# Minibinder mutants against a Sphingomonadaceae GAF domain-containing protein

Target sequence: MDVREARRVAALHDYDILDTPREAAFDEVANLAARLCGTSIAVVNLIDADRQFFKAEVGLDVRETPLETSFCAKAILEDDFLLVPDARLDPRFGCNPLVTGDPHLRFYAGALLKTDDGLPIGTLCVLDTEPRTLTELQQQALKVLANQVWAS

Starting binder sequence: DNLRREMERLRAYFRTRNFYAFILAALILDSIDKIENGDGEDDRFYMEIIETLLRILRRVIARL

Co-folded model of the target and the binder:
């Protein structure tokens, strides 16, 4: 694990948020994101060293998955935001098992959750099984909500 | 109504002062537009969105 990844993971662990019960404040943000963007899936996702942990989720019914097929693991490599209108057309995701097989994901948009010193520890994201786009206001909604998720 | 006027004032005020407050006000106005231009079927849905956005906006303003 390189030094940058080690720092990121250590910062995440310092929050003591992994493997904790659902909290209304995080659930509210996930539900609001899904409603504002009109998507069937929304997640407050934390990217650990070897898995992703869903602090809040709408439409998934699971609390963690491996990283191998994670869209959010790619999103934390971006500067601020990842938008994938149709995953079949994106070279990063076109062969992803979640796209080529069940659940046939098509759409992803994710705003980074960052520490005060800028380390990306997760995402607030929305997903759908149909191709989509988001208005600029919808994209900004995700960014603002991601910034405000820690304020509670 | 009075909420629309207040949000328009806040959106204008925060446009150059606080981007998060500006976007939150814009989202509330968008939701009000959905209610006013709709047929009433989705009014409760958008009212719940407005209530949640207002709580978040108040928190953002309180920290300024």
């Amino acid at each position: 694990m390189d030094v940058r990844e080690a720092r990121r993971v250590a910062a995440l662990h310092d929050y003591d948020i992994l493997d904790t019960p659902r909290e209304a404040a995080f659930d509210e943000v996930a539900n609001l994101a899904a409603r504002l963007c009109g998507t069937s899936i929304a997640v407050v996702n934390l990217i650990d060293a070897d898995r992703q942990f869903f602090k809040a989720e709408v439409g998934l019914d699971v609390r963690e998955t491996p990283l191998e097929t994670s869209f959010c693991a790619k999103a934390i490599l971006e500067d601020d935001f990842l938008l994938v209108p149709d995953a079949r057309l994106d070279p990063r995701f076109g062969c992803n098992p979640l796209v080529t097989g069940d659940p046939h994901l098509r759409f992803y948009a994710g705003a980074l959750l960052k520490t005060d010193d800028g380390l990306p520890i997760g995402t607030l994201c929305v997903l759908d099984t149909e191709p989509r786009t988001l208005t600029e206001l919808q994209q900004q909604a995700l960014k603002v909500l991601a910034n405000q998720v820690w304020a509670s | 109504d009075n909420l629309r006027r207040e949000m328009e004032r806040l959106r204008a005020y925060f446009r150059t002062r606080n981007f998060y407050a500006f976007i939150l006000a814009a989202l509330i106005l968008d939701s009000i537009d959905k209610i006013e231009n709709g047929d009433g079927e989705d009014d409760r849905f958008y009212m719940e969105i407005i209530e949640t956005l207002l709580r978040i906006l108040r928190r953002v303003i309180a920290r300024l």

All structures and binding outcomes here are computed predictions, and none has been tested by experiment.

## Binder contacts around target Gln140, Val144 and Gln148

Note on binder mutations Arg5→Asp and Phe19→Val: predicted binding goes up sharply. Position 5, in helix 1, has no lasting target contact in either form. In helix 2, Phe19 rests against target Gln140, whereas the smaller valine makes no stable contact. An aromatic ring may suit this polar spot poorly, but the contacts do not explain the gain, and neither mutation can be credited alone. This mutant becomes the running best.

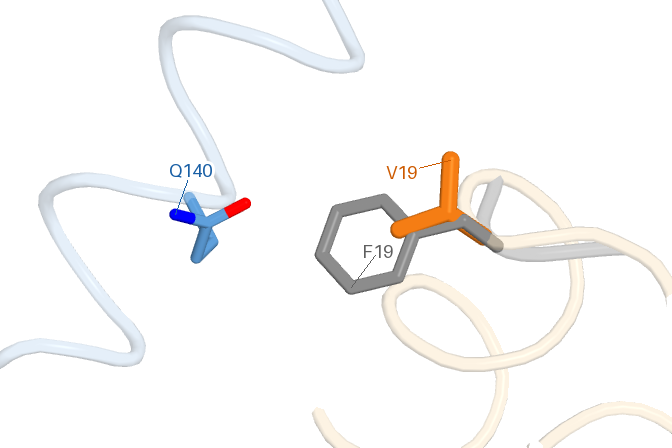
Phe19→Val beside target Gln140, with the old side chain in gray, the new one in orange and target residues in blue. Only one of the repeated predictions is pictured each time, with dashes for its possible hydrogen bonds; some don't hold up in repeat predictions, and the text doesn't count them.

Once Ile23→Met and Arg63→Trp are made, the binder is expected to grip the target far more loosely than the running best does. Ile23 lies against target Gln140 and Val144, while Arg63, in helix 3, touches target Ala151 and hydrogen-bonds to its backbone. The mutant has no reliable pose, so either change could be responsible, and both are dropped.

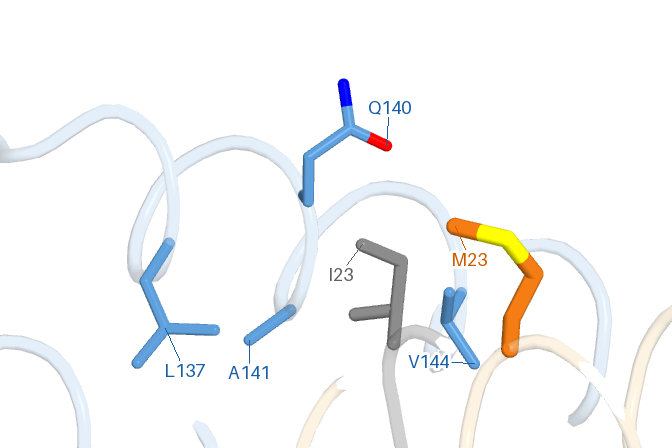
Ile23→Met with target Leu137, Gln140, Ala141 and Val144.

In the Val60→Ile variant, predicted recognition of the target is poorer. Both side chains touch target Gln148 from helix 3. Binder Ile56 loses its contact with that glutamine, although Arg63 gains a hydrogen bond to it and Leu53 reaches target Leu36. The extra carbon may disturb a close fit, and Val60 stays.

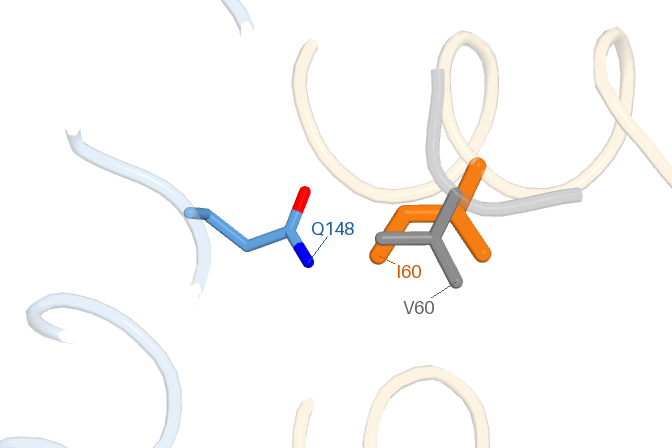
Val60→Ile beside target Gln148.

Scoring Tyr20→Phe with Arg55→Leu suggests much poorer binding. Tyr20 contacts target Val144 and hydrogen-bonds to target Asn147, and Arg55 forms a salt bridge with target Glu28. The mutations remove a hydroxyl and a positive charge, and no dependable pose emerges. Either loss could matter, and the mutant is discarded.

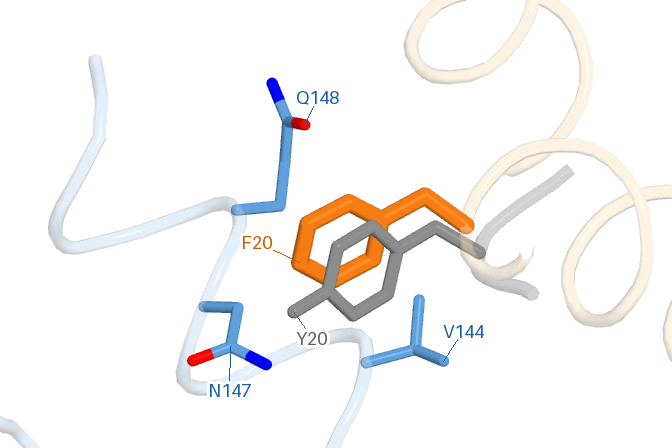
Tyr20→Phe with target Val144, Asn147 and Gln148.

Note on Leu24→Thr with Val60→Gln: predicted binding goes down steeply. Leu24 sits against target Val144, which the shorter, more polar threonine only grazes. Gln60 still meets target Gln148. Reduced hydrophobic cover of the target valine is a plausible cause, though position 60 may contribute. Neither mutation is kept.

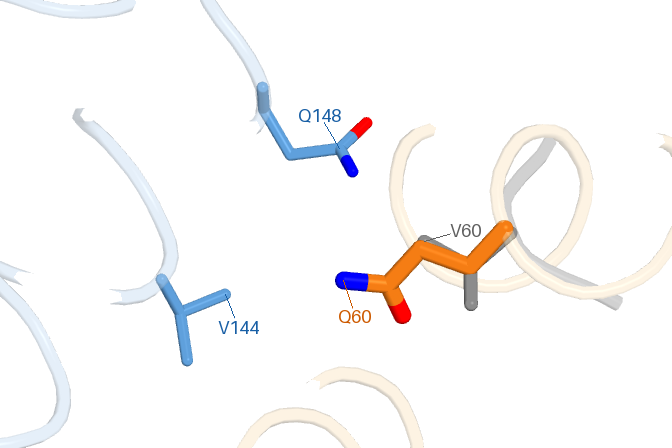
Val60→Gln with target Val144 and Gln148.

## Along binder helix 2

Once Tyr20→Asp is made, the binder is predicted to grip the target more tightly than the running best does. Aspartate preserves the contact with target Val144 and the hydrogen bond to target Asn147, and adds a hydrogen bond to target Gln148. A compact carboxylate is a good acceptor for these side-chain amides, which probably explains the gain. Asp20 is carried forward.

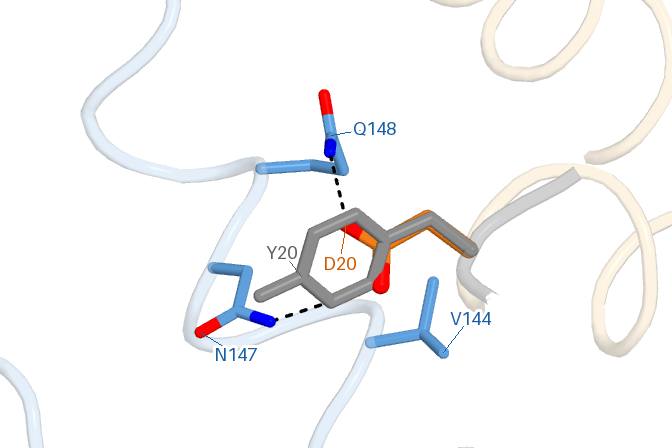
Tyr20→Asp with target Val144, Asn147 and Gln148.

In the Leu27→Glu, Glu48→Lys variant, modelled recognition is much poorer. Leu27 fits against target Leu36, Leu137 and Ala141, and glutamate loses Leu36 while bringing charge into this nonpolar patch. Lys48 replaces a salt bridge to target Arg35 with a like charge that scarcely meets it. Binder Asp20 also loses its bond to target Asn147. New contacts from Ile23 to target Ala141 and from Arg59 to target Ala151 apparently cannot compensate, and the pair is dropped.

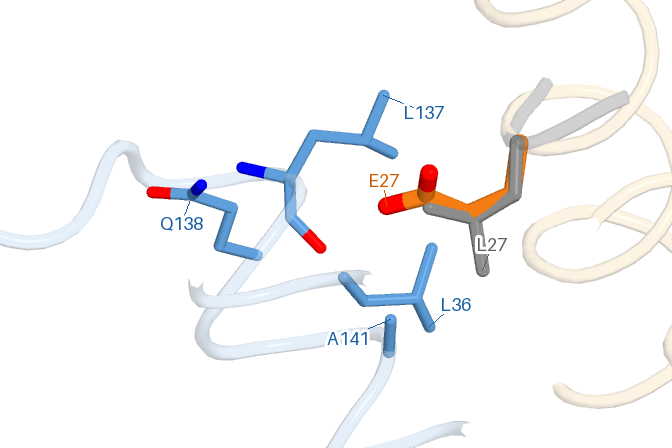
Leu27→Glu with target Leu36, Leu137, Gln138 and Ala141.

Scoring Ile23→Leu with Ala26→Leu suggests poorer binding. Leu23 still contacts target Gln140 and Val144, and Leu26 settles onto target Leu137, which alanine only brushes. However, binder Leu27 loses target Leu36, so the added bulk or altered branching may shift the helix. The running best is unchanged.

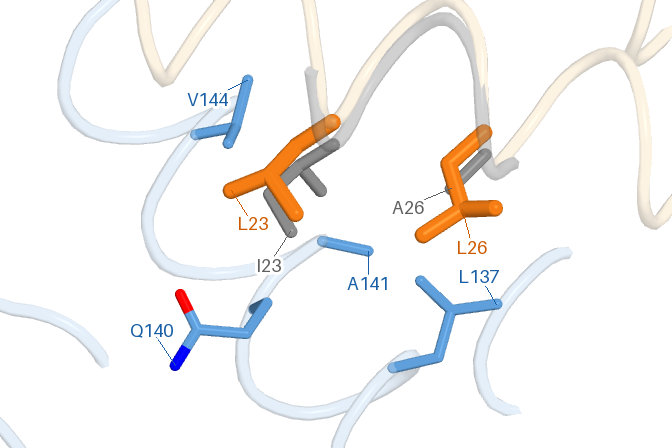
Ile23→Leu and Ala26→Leu with target Leu137, Gln140, Ala141 and Val144.

Note on Lys34→Arg: predicted binding stays put. Neither side chain makes sustained contact with the target and the charge is conserved, so the interface probably feels little difference. Lys34 remains.

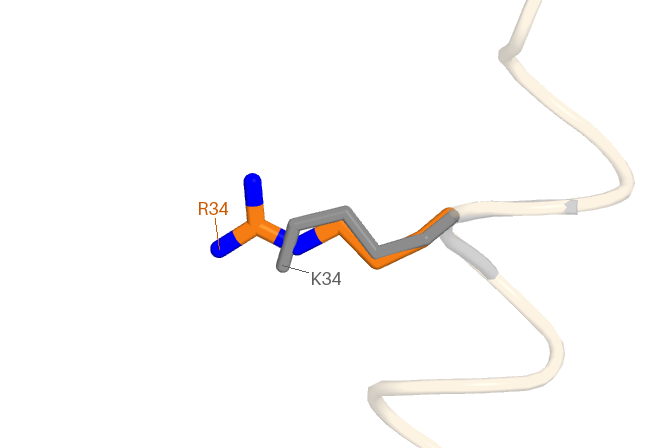
Lys34→Arg, with no target residue near enough to be drawn.

## Binder helix 3 at target Arg35 and Gln148

Once Glu48→Gln and Arg59→Ser are made, the binder is expected to grip the target about as tightly as the running best does. Gln48 gives up the salt bridge and hardly reaches target Arg35, and Ser59 loses a marginal contact with target Ala151. Meanwhile, binder Leu53 gains target Leu36 and Arg63 hydrogen-bonds to target Gln148. The salt bridge thus looks dispensable, at least alongside these gains. The mutant is not adopted.

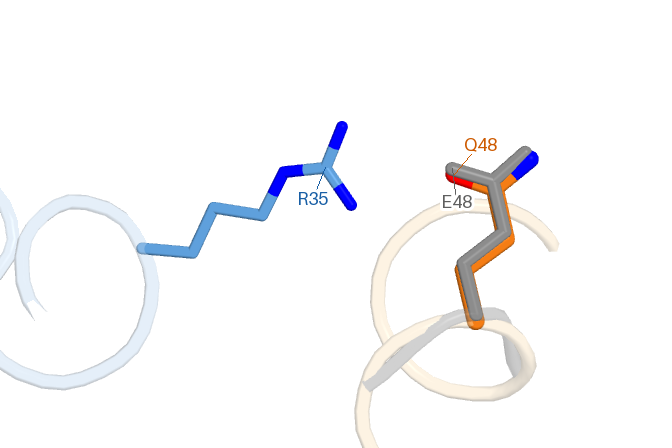
Glu48→Gln beside target Arg35.

In the Glu48→Asp, Val60→Ser variant, predicted recognition is poorer. The shorter Asp48 loses the salt bridge to target Arg35, and Ser60 trades nonpolar contact with target Gln148 for a hydrogen bond. Binder Arg59 gains a salt bridge to target Glu28, and Arg63 bonds to target Gln148. Because the previous mutant tolerates losing the Glu48 bridge, removal of the valine is the likelier cause. Both mutations are set aside.

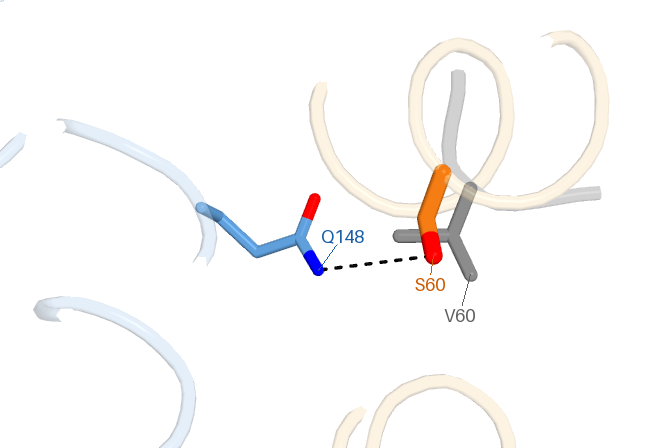
Val60→Ser beside target Gln148.

## Target Gln140 and the leucine patch

Scoring Asn2→Pro with Val19→His suggests better binding. Position 2, in helix 1, stays clear of the target. His19 forms a hydrogen bond to target Gln140 that valine cannot make, and binder Leu53 gains contact with target Leu36. The new bond is a plausible source of the improvement, although the proline's share is unknown. This mutant becomes the running best.

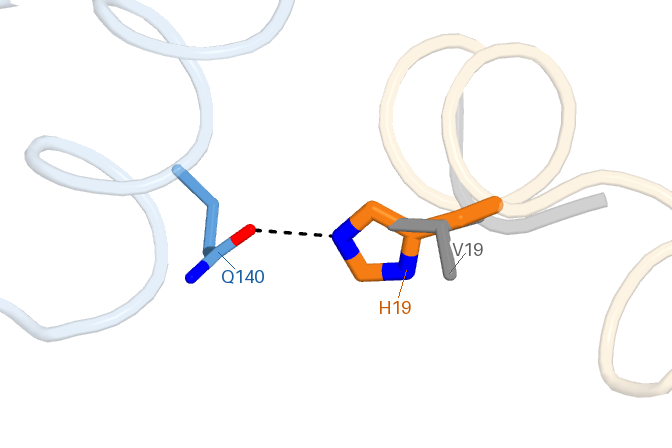
Val19→His beside target Gln140.

Note on Leu53→Lys with Arg59→Phe: predicted binding falls sharply. Leu53 nestles against target Leu32 and Leu36, whereas Arg59 only skims target Glu28. The mutant yields no trustworthy pose. A charge among the leucines is the more obvious suspect, though the phenylalanine cannot be excluded. Neither is retained.

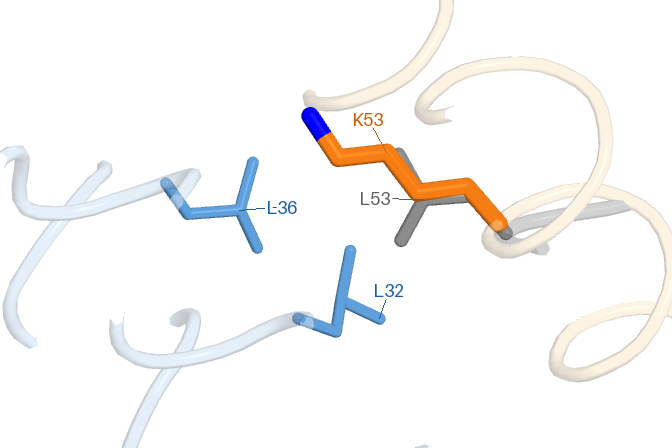
Leu53→Lys with target Leu32 and Leu36, the mutant overlaid on the earlier design's pose.

Once Asp30→Val and Ile49→Asp are made, the modelled grip is about as tight as that of the running best. Val30 largely loses the aspartate's contact with target Leu137. Asp49, like isoleucine, touches target Leu32 and Arg35, and it takes over the Arg35 salt bridge from binder Glu48. Binder Tyr46 also reaches that arginine, while Thr52 loses target Glu28 and Leu32. These exchanges seem to cancel, and the running best stands.

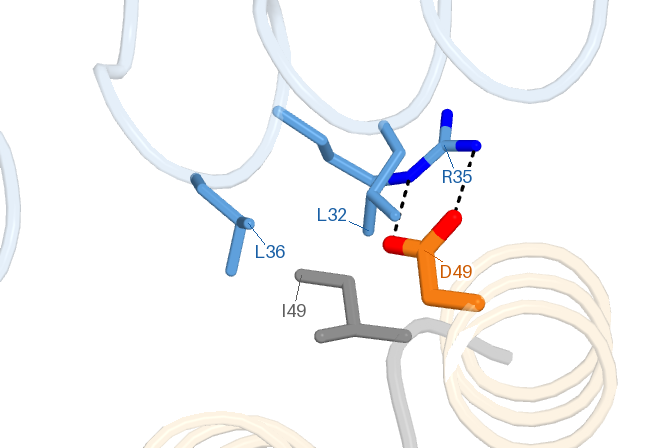
Ile49→Asp with target Leu32, Arg35 and Leu36.

In the Ile23→Pro, Glu48→Gln variant, predicted recognition is much poorer. Ile23 spans target Leu137, Gln140 and Val144, but proline keeps only Val144. Binder His19 loses its bond to target Gln140, and Leu27 loses target Leu36. Gln48, tolerated earlier, here hydrogen-bonds to target Arg35 in place of the salt bridge. Proline, which tends to distort helices, is therefore the probable cause, and the mutant is discarded.

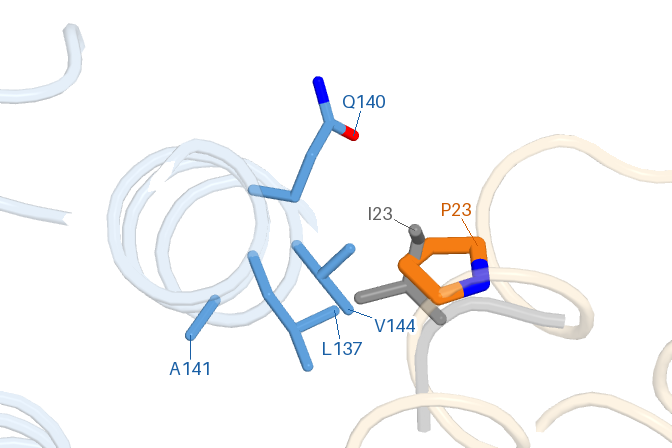
Ile23→Pro with target Leu137, Gln140, Ala141 and Val144.

Scoring His19→Asn with Leu27→Glu suggests poorer binding. Asn19 makes only a glancing contact with target Gln140, without the histidine's hydrogen bond. As before, Glu27 loses target Leu36, binder Asp20 loses its bond to target Asn147, and Ile23 gains target Ala141. The repeated pattern implicates the glutamate, though asparagine may add to the cost. Both are dropped.

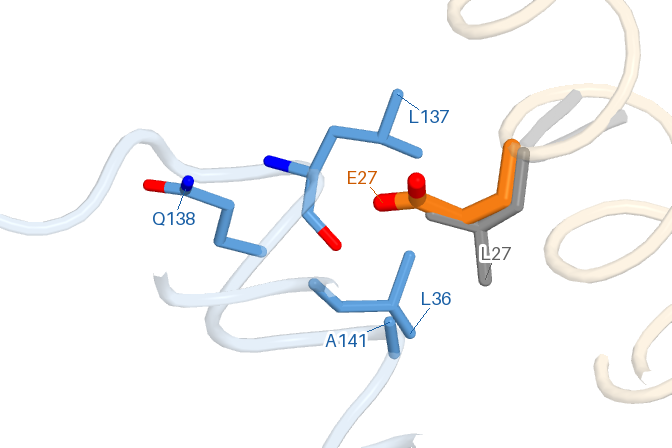
Leu27→Glu with target Leu36, Leu137, Gln138 and Ala141.

Note on Leu24→Arg with Leu53→Asn: predicted binding goes down greatly, and no credible pose is found. Leu24 covers target Val144, and Leu53 covers target Leu32 and Leu36. Both replacements put polar groups against nonpolar surfaces, so either could account for the result. Both leucines stay.

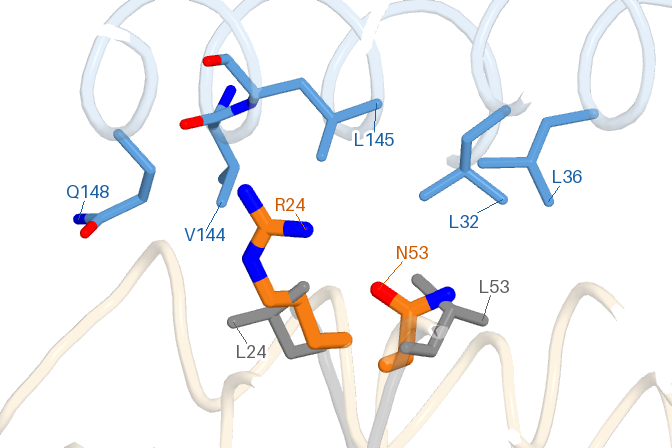
Leu53→Asn and Leu24→Arg with target Leu32, Leu36, Val144, Leu145 and Gln148, the mutant overlaid on the earlier design's pose.

## The overall best design

The best design carries Asn2→Pro, Arg5→Asp, Phe19→His and Tyr20→Asp. Its interface is modelled with confidence, and it is predicted to bind far better than the starting binder.

Final sequence: DPLRDEMERLRAYFRTRNHDAFILAALILDSIDKIENGDGEDDRFYMEIIETLLRILRRVIARL

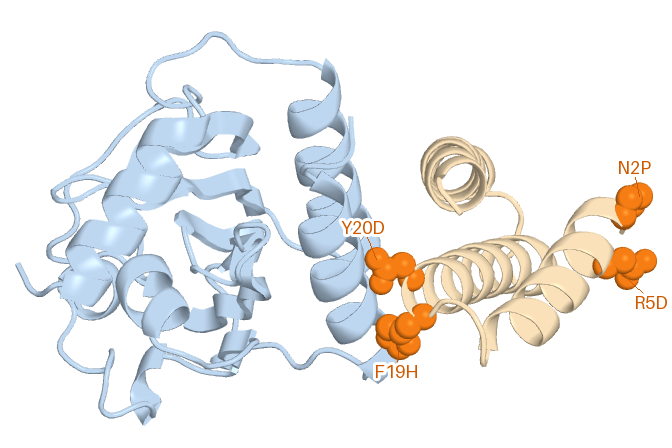
The final complex, with the target in pale blue, the binder in pale orange and side chains that differ from the start as orange spheres.

## What the target wants from a binder

The predictions favor an aliphatic core, with binder Ile23, Leu24, Leu27 and Leu53 covering target Leu32, Leu36, Leu137, Ala141 and Val144. Every mutant altering these positions is predicted to bind worse, although each also carries another change. Beside the core, the predictions favor hydrogen-bonding partners for the target's amides: aspartate at binder position 20 for Asn147 and Gln148, and probably histidine at 19 for Gln140.

Valine is the preferred side chain among those tried at binder position 60, against target Gln148. Binder Arg55, paired with target Glu28, and Arg63, bonded to target Gln148, seem worth keeping, though neither is tested alone. The region facing target Arg35 is more forgiving, accepting an acid at binder position 48 or 49, or glutamine at 48.

The predictions argue against charged or polar residues in the core, proline at position 23, and extra bulk that appears to disturb neighboring contacts.